# Antibody edits against a Neoroseomonas sulfotransferase

The target is a sulfotransferase family protein from Neoroseomonas.

Target sequence: MIWSSRRGFCFIHIPKTGGTTVTAAYEPHMLFDDVVLGGTLLGEALQSRYRDRFGVHKHSGARAVMSAAGPEAFAAAFSFALLRHPVDRMTSLYRWLRGSPKSSHPLHAPALALDFGDFVRLARDHFPTQAAHVKAADGRIAVTRLYRFEDLTQAWAEVSARLGIEATLGHRNASRDAPVEVSAAARAAVEAVYAEDLALHRAIPPLQG

Starting Fv, numbered sequentially along each chain: VH: EVQLQQSGAELVRPGALVKLSCKASGFTFSYYGIHWVKQRPEQGLELIGWINPNSGQTIYDPKFQDKASITADTSSNTAYLQLSSLTSEDTAVYYCAREIKFYIDYWGQGTTLTVSS VL: DIKMTQSPSSMSASLGESVTITCKASRDIGIDLSWYQQKPWKSPKTLIYYSNSLMDGVPSRFSGSGSGQDYSLTISSLESDDTATYYCLQSLVRLYTFGSGTKLELK

Predicted structure:
Amino acid sequence: MIWSSRRGFCFIHIPKTGGTTVTAAYEPHMLFDDVVLGGTLLGEALQSRYRDRFGVHKHSGARAVMSAAGPEAFAAAFSFALLRHPVDRMTSLYRWLRGSPKSSHPLHAPALALDFGDFVRLARDHFPTQAAHVKAADGRIAVTRLYRFEDLTQAWAEVSARLGIEATLGHRNASRDAPVEVSAAARAAVEAVYAEDLALHRAIPPLQG
Amino acid sequence: EVQLQQSGAELVRPGALVKLSCKASGFTFSYYGIHWVKQRPEQGLELIGWINPNSGQTIYDPKFQDKASITADTSSNTAYLQLSSLTSEDTAVYYCAREIKFYIDYWGQGTTLTVSS
Amino acid sequence: DIKMTQSPSSMSASLGESVTITCKASRDIGIDLSWYQQKPWKSPKTLIYYSNSLMDGVPSRFSGSGSGQDYSLTISSLESDDTATYYCLQSLVRLYTFGSGTKLELK
Repeated sequence: MIWSSRRGFCFIHIPKTGGTTVTAAYEPHMLFDDVVLGGTLLGEALQSRYRDRFGVHKHSGARAVMSAAGPEAFAAAFSFALLRHPVDRMTSLYRWLRGSPKSSHPLHAPALALDFGDFVRLARDHFPTQAAHVKAADGRIAVTRLYRFEDLTQAWAEVSARLGIEATLGHRNASRDAPVEVSAAARAAVEAVYAEDLALHRAIPPLQG
Repeated sequence: EVQLQQSGAELVRPGALVKLSCKASGFTFSYYGIHWVKQRPEQGLELIGWINPNSGQTIYDPKFQDKASITADTSSNTAYLQLSSLTSEDTAVYYCAREIKFYIDYWGQGTTLTVSS
Repeated sequence: DIKMTQSPSSMSASLGESVTITCKASRDIGIDLSWYQQKPWKSPKTLIYYSNSLMDGVPSRFSGSGSGQDYSLTISSLESDDTATYYCLQSLVRLYTFGSGTKLELK
């Protein structure tokens, strides 16, 4: 996550939605008092102290950031997040876990042992919804703007223009790995488990260009 | 209740300097940007510049770069617009306006500046 | 520098009619467009932000639409209190840019 009181913005970094690419693009422009957690060498090193003292880390949602920064400060800031189509997000997680030789992630062994469909059914208890990262306690969307991950280039052009920075997106983290084959049954399972995320992603208008 | 209270009307001579004020209440001043807007008689709205009261950063329209100086004092919750080398072209109503999340949501009542010979 | 072309510059309409005012941006500004109402001798009042979101207390007969470069403000069932000049504002990039205004008068 990124919190910049001087620029008046907050980035909510939902796992597997391109947030590392955003963080890398922002890092050369960070101000002295910006809080950047995860996604960089310094940001990864700061996470445990911020978690212990302030209850925030790399993938903290809007509620945690609001609690740490204060309700008025958060309400005054322009906050945004990237949402990814749930099927693509789950295939990204599955491939990432299977390509990791050693991981403490609770889904690592299931990703090695199960096909994608069975992995998805198990994962629902261990991999939070994207919606949970961007909702307030009352269930309303707590961030100012949602963008589709699939529009990342256009979304970042819009955000960087707002911030008045000439930040270029680095190399896309798009894997050239073979796509995970997703059966109709596996797709249906993802869409059932993450129905809220699917609805939220569909509600975000695509960006042009 | 969000309020932006602007200073009273000014009548000044050409070549003078004037400093207009905009006092904020009902919100935490340093969390929001402040815009200054000029409106000549029977004319449209024209942005002069913007300040972030937290950082002191300013952005000016190029036509006002040498005319206007925008400052903020967080201890008094007040933004200021200073106009120098006044001419009849500076006769206008001047508004301050609060920015939240990249739009203007509240306006001051305006200050009338008259520059007369 | 982002230019806002507002049209028409003035218009007259009767009570109860529906009127539409347009703004065109010189580049894609997404939904970062807002609408302001200014009555004679008054400060502007914010009506709509992010293209189509109504400020609290603004009557539902006001509506906004558009994204990208083309935007409109519609006032349905015009009332006498709606006599004013209306301005659009792009707010994607500071410094922001106003349209030239549309003066609305009742017949």

Every structure and binding effect here is predicted by computer, not measured in a laboratory.

## The heavy-chain loops and their neighbours

VH Asn54 only grazes target Ser5 and Arg6, while VH Lys101 lies against target Ala76, Ala77, Phe78 and Thr144. Does VH N54L+K101R compromise binding relative to the starting design?

Prediction: No, it is a large improvement, and this mutant becomes the parent sequence. VH Leu54 packs against Ser5 and Arg6. VH Arg101 keeps the contacts with Ala77, Phe78 and Thr144 and hydrogen-bonds to the backbone of target Ala75. Both the closer packing and arginine's longer reach may help, but their shares cannot be separated.

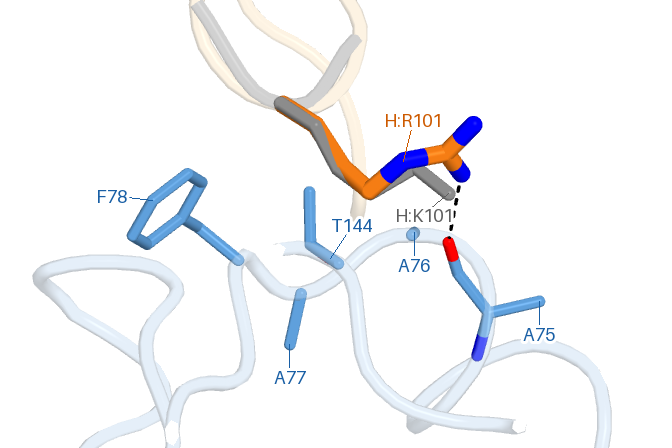
VH K101R beside target Ala75, Ala76, Ala77, Phe78 and Thr144, with the old side chain gray, the new one orange and target residues blue. Only one of the repeated predictions is pictured each time, with dashes for its possible hydrogen bonds; a bond that most other predictions lack is treated as absent in the text.

VH Tyr32 hydrogen-bonds to target Glu72 and rests on Ala76. Does VH Y32R weaken or strengthen the grip?

Prediction: It weakens it greatly. No reliable bound arrangement emerges. Arginine could in principle pair with glutamate, but it probably cannot reproduce the way tyrosine's ring and hydroxyl fit this helix.

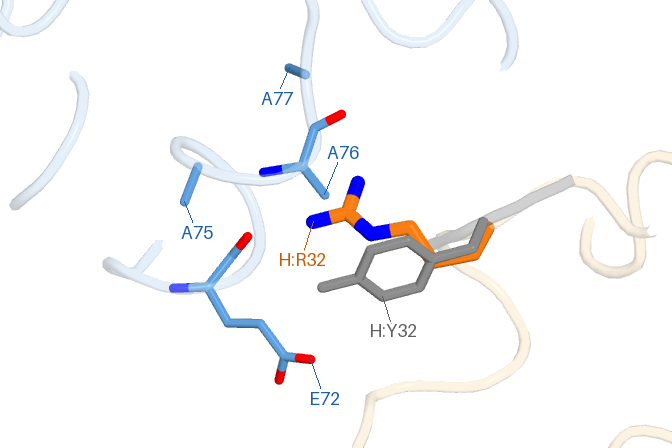
VH Y32R, overlaid on the parent pose, near target Glu72 and Ala76.

VH Phe102 packs against target Phe78 and Arg162, and VL Tyr50 against target Thr144. Which way does VH F102L + VL Y50R shift affinity?

Prediction: Sharply downward, with no trustworthy model of the complex. Two aromatic rings disappear together, so this mutant alone cannot tell us which loss matters.

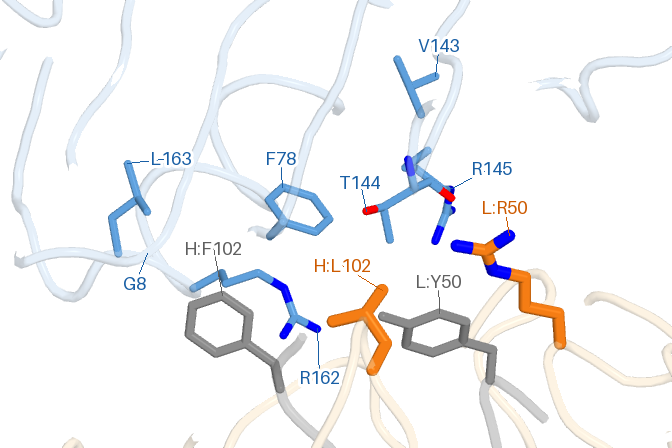
VH F102L + VL Y50R near target Phe78, Thr144, Arg145 and Arg162.

VH Tyr31 covers target Glu72 and Ala73. Is VH Y31M harmful or helpful to the complex?

Prediction: Very harmful, leaving the binder without a dependable pose. Methionine is hydrophobic but narrow and flexible, which suggests that this helix surface favors a broad, rigid ring.

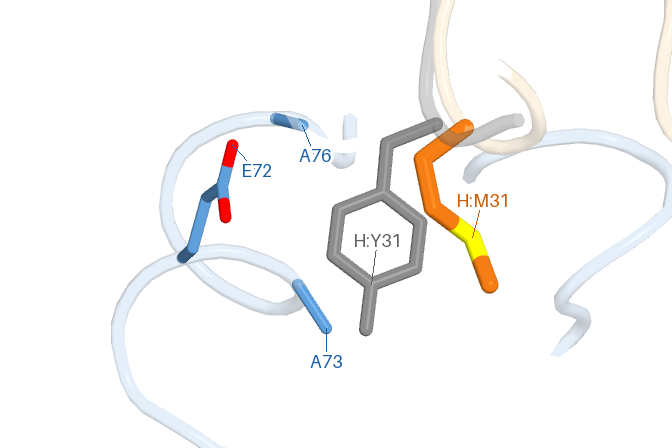
VH Y31M, overlaid on the parent pose, near target Glu72, Ala73 and Ala76.

VH Asn52 hydrogen-bonds to the backbone of target Arg6, and VH Leu54 packs on Ser5 and Arg6. Is the VH N52T+L54Y mutant a stronger binder?

Prediction: No, it is weaker. VH Thr52 makes no lasting contact, while VH Tyr54 keeps the packing and adds a hydrogen bond to target Asp33. Threonine may be too short to reach the target backbone, although either edit could carry the cost.

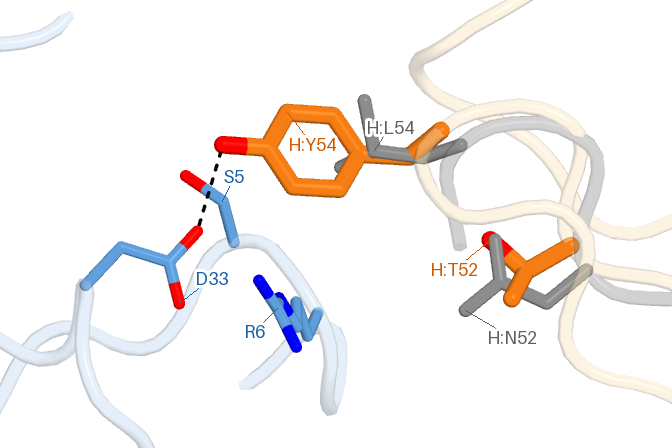
VH N52T+L54Y near target Ser5, Arg6 and Asp33.

VH Phe27 just brushes target Glu72, the residue that VH Tyr32 hydrogen-bonds while resting on Ala76. Does VH F27L+Y32E compromise binding relative to the parent sequence?

Prediction: Yes, severely, and no convincing pose is found. Glutamate at VH 32 removes the ring and would put a negative charge beside Glu72. That is a plausible cause, but F27L may contribute too.

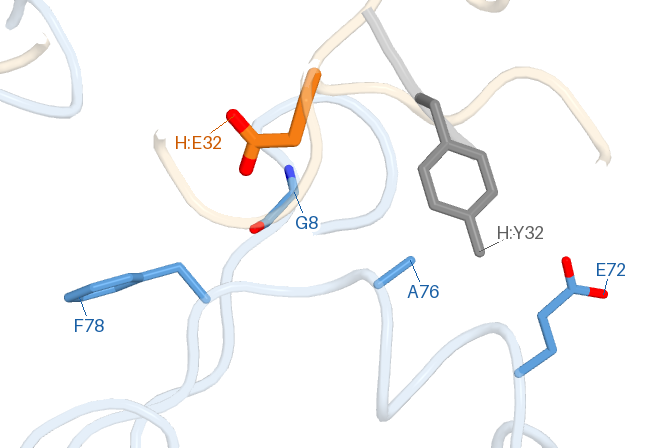
VH Y32E, overlaid on the parent pose, near target Glu72, Ala76 and Phe78.

Consider VH Phe27 again, at the fringe of target Glu72, together with VH Asn52 and its bond to the Arg6 backbone. Does VH F27I+N52A loosen or tighten the hold?

Prediction: It loosens it greatly, and the binder cannot be placed with confidence. Alanine's side chain cannot form that hydrogen bond. VH Phe27 may also support the shape of its own loop, a role its target contacts would not reveal.

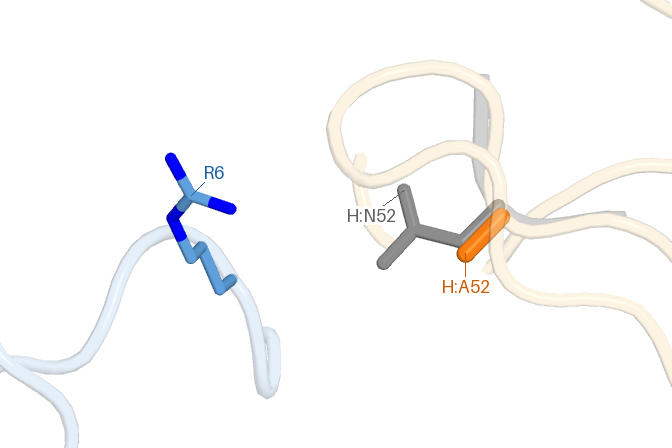
VH N52A, overlaid on the parent pose, near target Arg6.

## The light chain at target Thr144, Arg145 and Arg162

In the parent sequence, VL Asp32 forms salt bridges with target Arg145 and Arg162, but also sits near the like-charged Glu158. In which direction does VL D32S move affinity?

Prediction: Downward. The binder adopts a different pose, with VL Ser32 against target Phe32. The two salt bridges probably help set the orientation and outweigh any repulsion from Glu158.

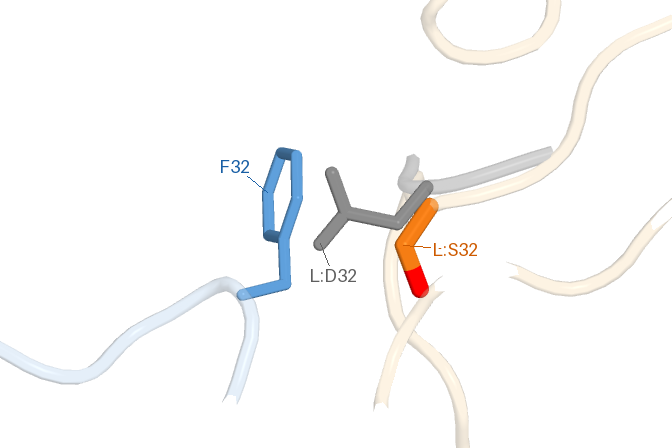
VL D32S near target Phe32, with the parent overlaid on the mutant's pose.

VL Tyr50 rests on target Thr144. Is VL Y50R, on its own, harmful or helpful?

Prediction: Very harmful, with no credible pose. This edit is enough to account for the earlier result with VH F102L, whose own effect stays unknown. Arginine probably loses a close ring fit while bringing positive charge toward target Arg145.

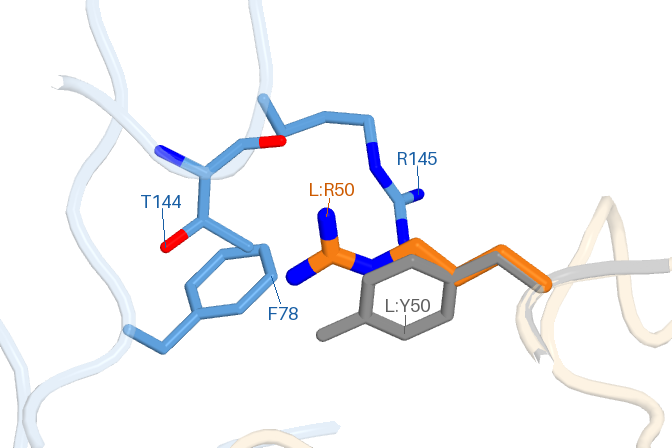
VL Y50R, overlaid on the parent pose, near target Phe78, Thr144 and Arg145.

VH Leu54 lies against target Ser5 and Arg6, and VL Tyr50 against Thr144. Is the VH L54D + VL Y50W mutant a stronger binder?

Prediction: No, it is far weaker, and its placement is uncertain. Aspartate might seem a match for Arg6, but it gives up nonpolar surface, and tryptophan may be too bulky beside Thr144. Neither explanation is tested separately.

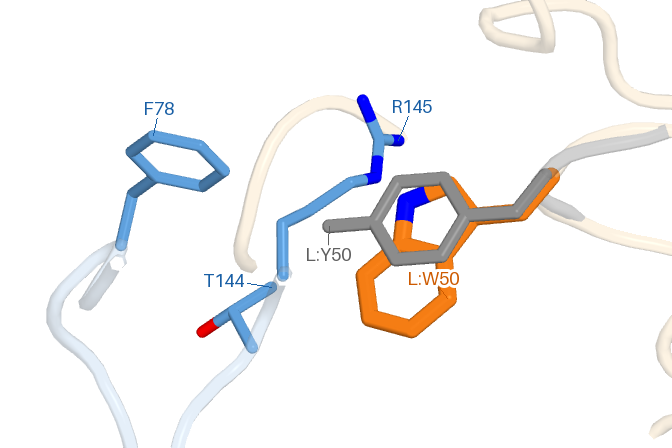
VL Y50W near target Phe78, Thr144 and Arg145.

## The target's N-terminal loop and helical surfaces

VH Asn52 still makes its hydrogen bond to the backbone of target Arg6. Does VH N52Y compromise binding relative to the parent sequence?

Prediction: No, it improves binding, and this mutant is the new parent sequence. VH Tyr52 hydrogen-bonds to the backbone of target Ser5 and packs against Arg6, a contact that VH Leu54 gives up. Tyrosine probably gains by reaching the backbone and covering the arginine at once, which threonine and alanine are too small to do.

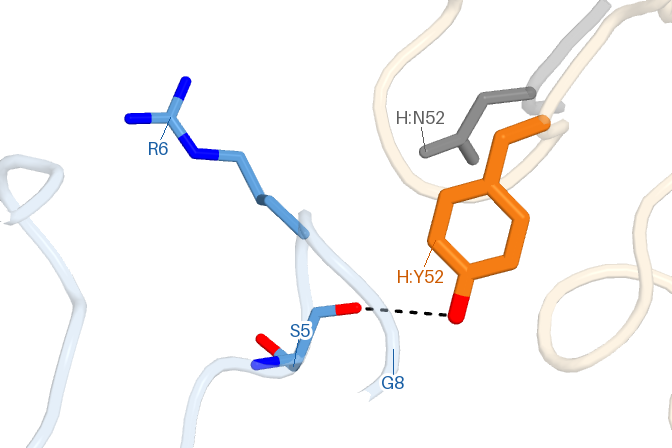
VH N52Y near target Ser5, Arg6 and Gly8.

VH Tyr52 now engages target Ser5 and Arg6, while VL Leu92 packs on target Arg162. Does VH Y52N + VL L92F weaken or strengthen the grip?

Prediction: It weakens it greatly. VH Asn52 and Leu54 resume their contacts with Arg6. VL Phe92 packs on target Glu158 instead of Arg162, and VL Asp32 is no longer close to Glu158. Undoing the tyrosine should explain part of the drop, and its size suggests that the bulkier VL Phe92 also fits poorly.

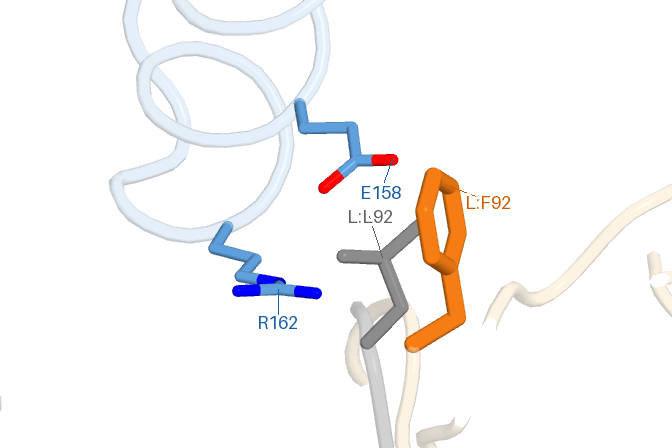
VL L92F near target Glu158 and Arg162.

VH Phe102 sits against target Phe78 and Arg162, and VL Gly30 hardly reaches target Glu158. Which way does VH F102W + VL G30S shift affinity?

Prediction: Upward, and this mutant becomes the parent sequence. VH Trp102 keeps both contacts, extends to target Leu163 and hydrogen-bonds to the Arg162 backbone. VL Ser30 packs on Glu158 and hydrogen-bonds to it and to target Arg145. VH Arg101 also settles against target Ala76. Each edit adds a hydrogen-bond donor where the old residue had no polar side chain, so either or both may be responsible.

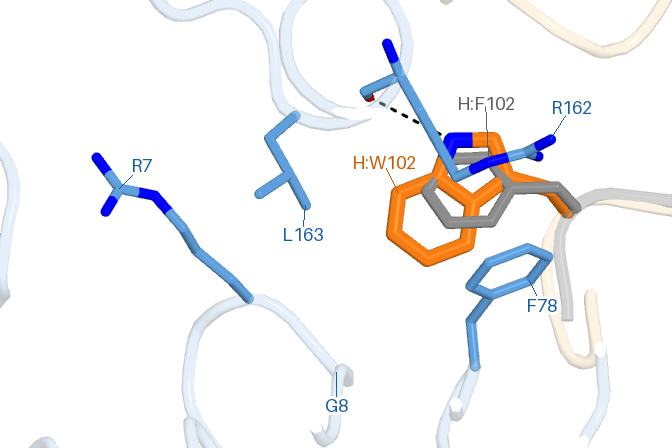
VH F102W near target Phe78, Arg162 and Leu163.

VH Tyr32 hydrogen-bonds to target Glu72 and packs on both Glu72 and Ala76, while VL Ile31 lies against target Arg145. Is VH Y32W + VL I31V harmful or helpful to the complex?

Prediction: Very harmful, with no well-defined pose. Tryptophan is aromatic, but it is larger than tyrosine and lacks the hydroxyl, so it may not fit a site where arginine and glutamate also fare badly. The shorter valine could lose packing on Arg145 as well.

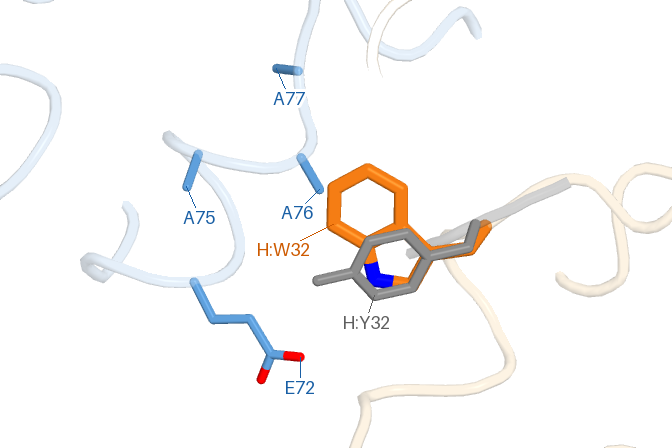
VH Y32W, overlaid on the parent pose, near target Glu72 and Ala76.

## What this target wants from a binder

The best design carries VH N52Y+N54L+K101R+F102W and VL G30S. It is predicted to bind far better than the start, with a confidently modelled interface.

Final sequence: VH: EVQLQQSGAELVRPGALVKLSCKASGFTFSYYGIHWVKQRPEQGLELIGWIYPLSGQTIYDPKFQDKASITADTSSNTAYLQLSSLTSEDTAVYYCAREIRWYIDYWGQGTTLTVSS VL: DIKMTQSPSSMSASLGESVTITCKASRDISIDLSWYQQKPWKSPKTLIYYSNSLMDGVPSRFSGSGSGQDYSLTISSLESDDTATYYCLQSLVRLYTFGSGTKLELK

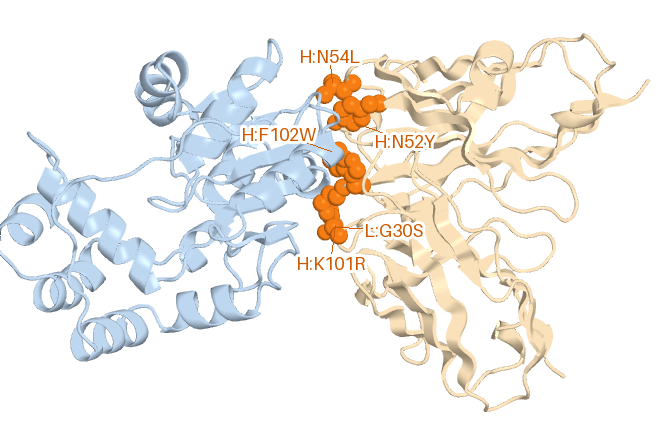
The final complex, with the target pale blue, the binder pale orange and side chains that differ from the start as orange spheres.

Along the target helix bearing Glu72 and Ala76, the predictions favor tyrosines at VH 31 and 32, supported by hydrogen bonds from VH Thr28 and packing from VH Ile100. At target Ser5 and Arg6, they favor tyrosine at VH 52, which both packs and bonds to the backbone, with leucine beside it at VH 54.

Around target Phe78, the preferred design uses large side chains that also donate hydrogen bonds to the target backbone: arginine at VH 101 and tryptophan at VH 102. Near target Arg145, Glu158 and Arg162, it uses a negative charge at VL 32 and a small hydroxyl at VL 30, flanked by aliphatic VL Ile31, Leu92 and Val93. VL Tyr50 covers target Thr144. Of these, VH Leu54, Arg101 and Trp102 and VL Ser30 all arrive in paired edits, so their individual value is uncertain.

The predictions argue against replacing VH Tyr31, VH Tyr32 or VL Tyr50, and against neutralizing VL Asp32. With less certainty, they also disfavor shrinking VH 52, replacing VH Phe27 or enlarging VL Leu92. An opposite charge nearby does not by itself justify giving up a well-fitted ring.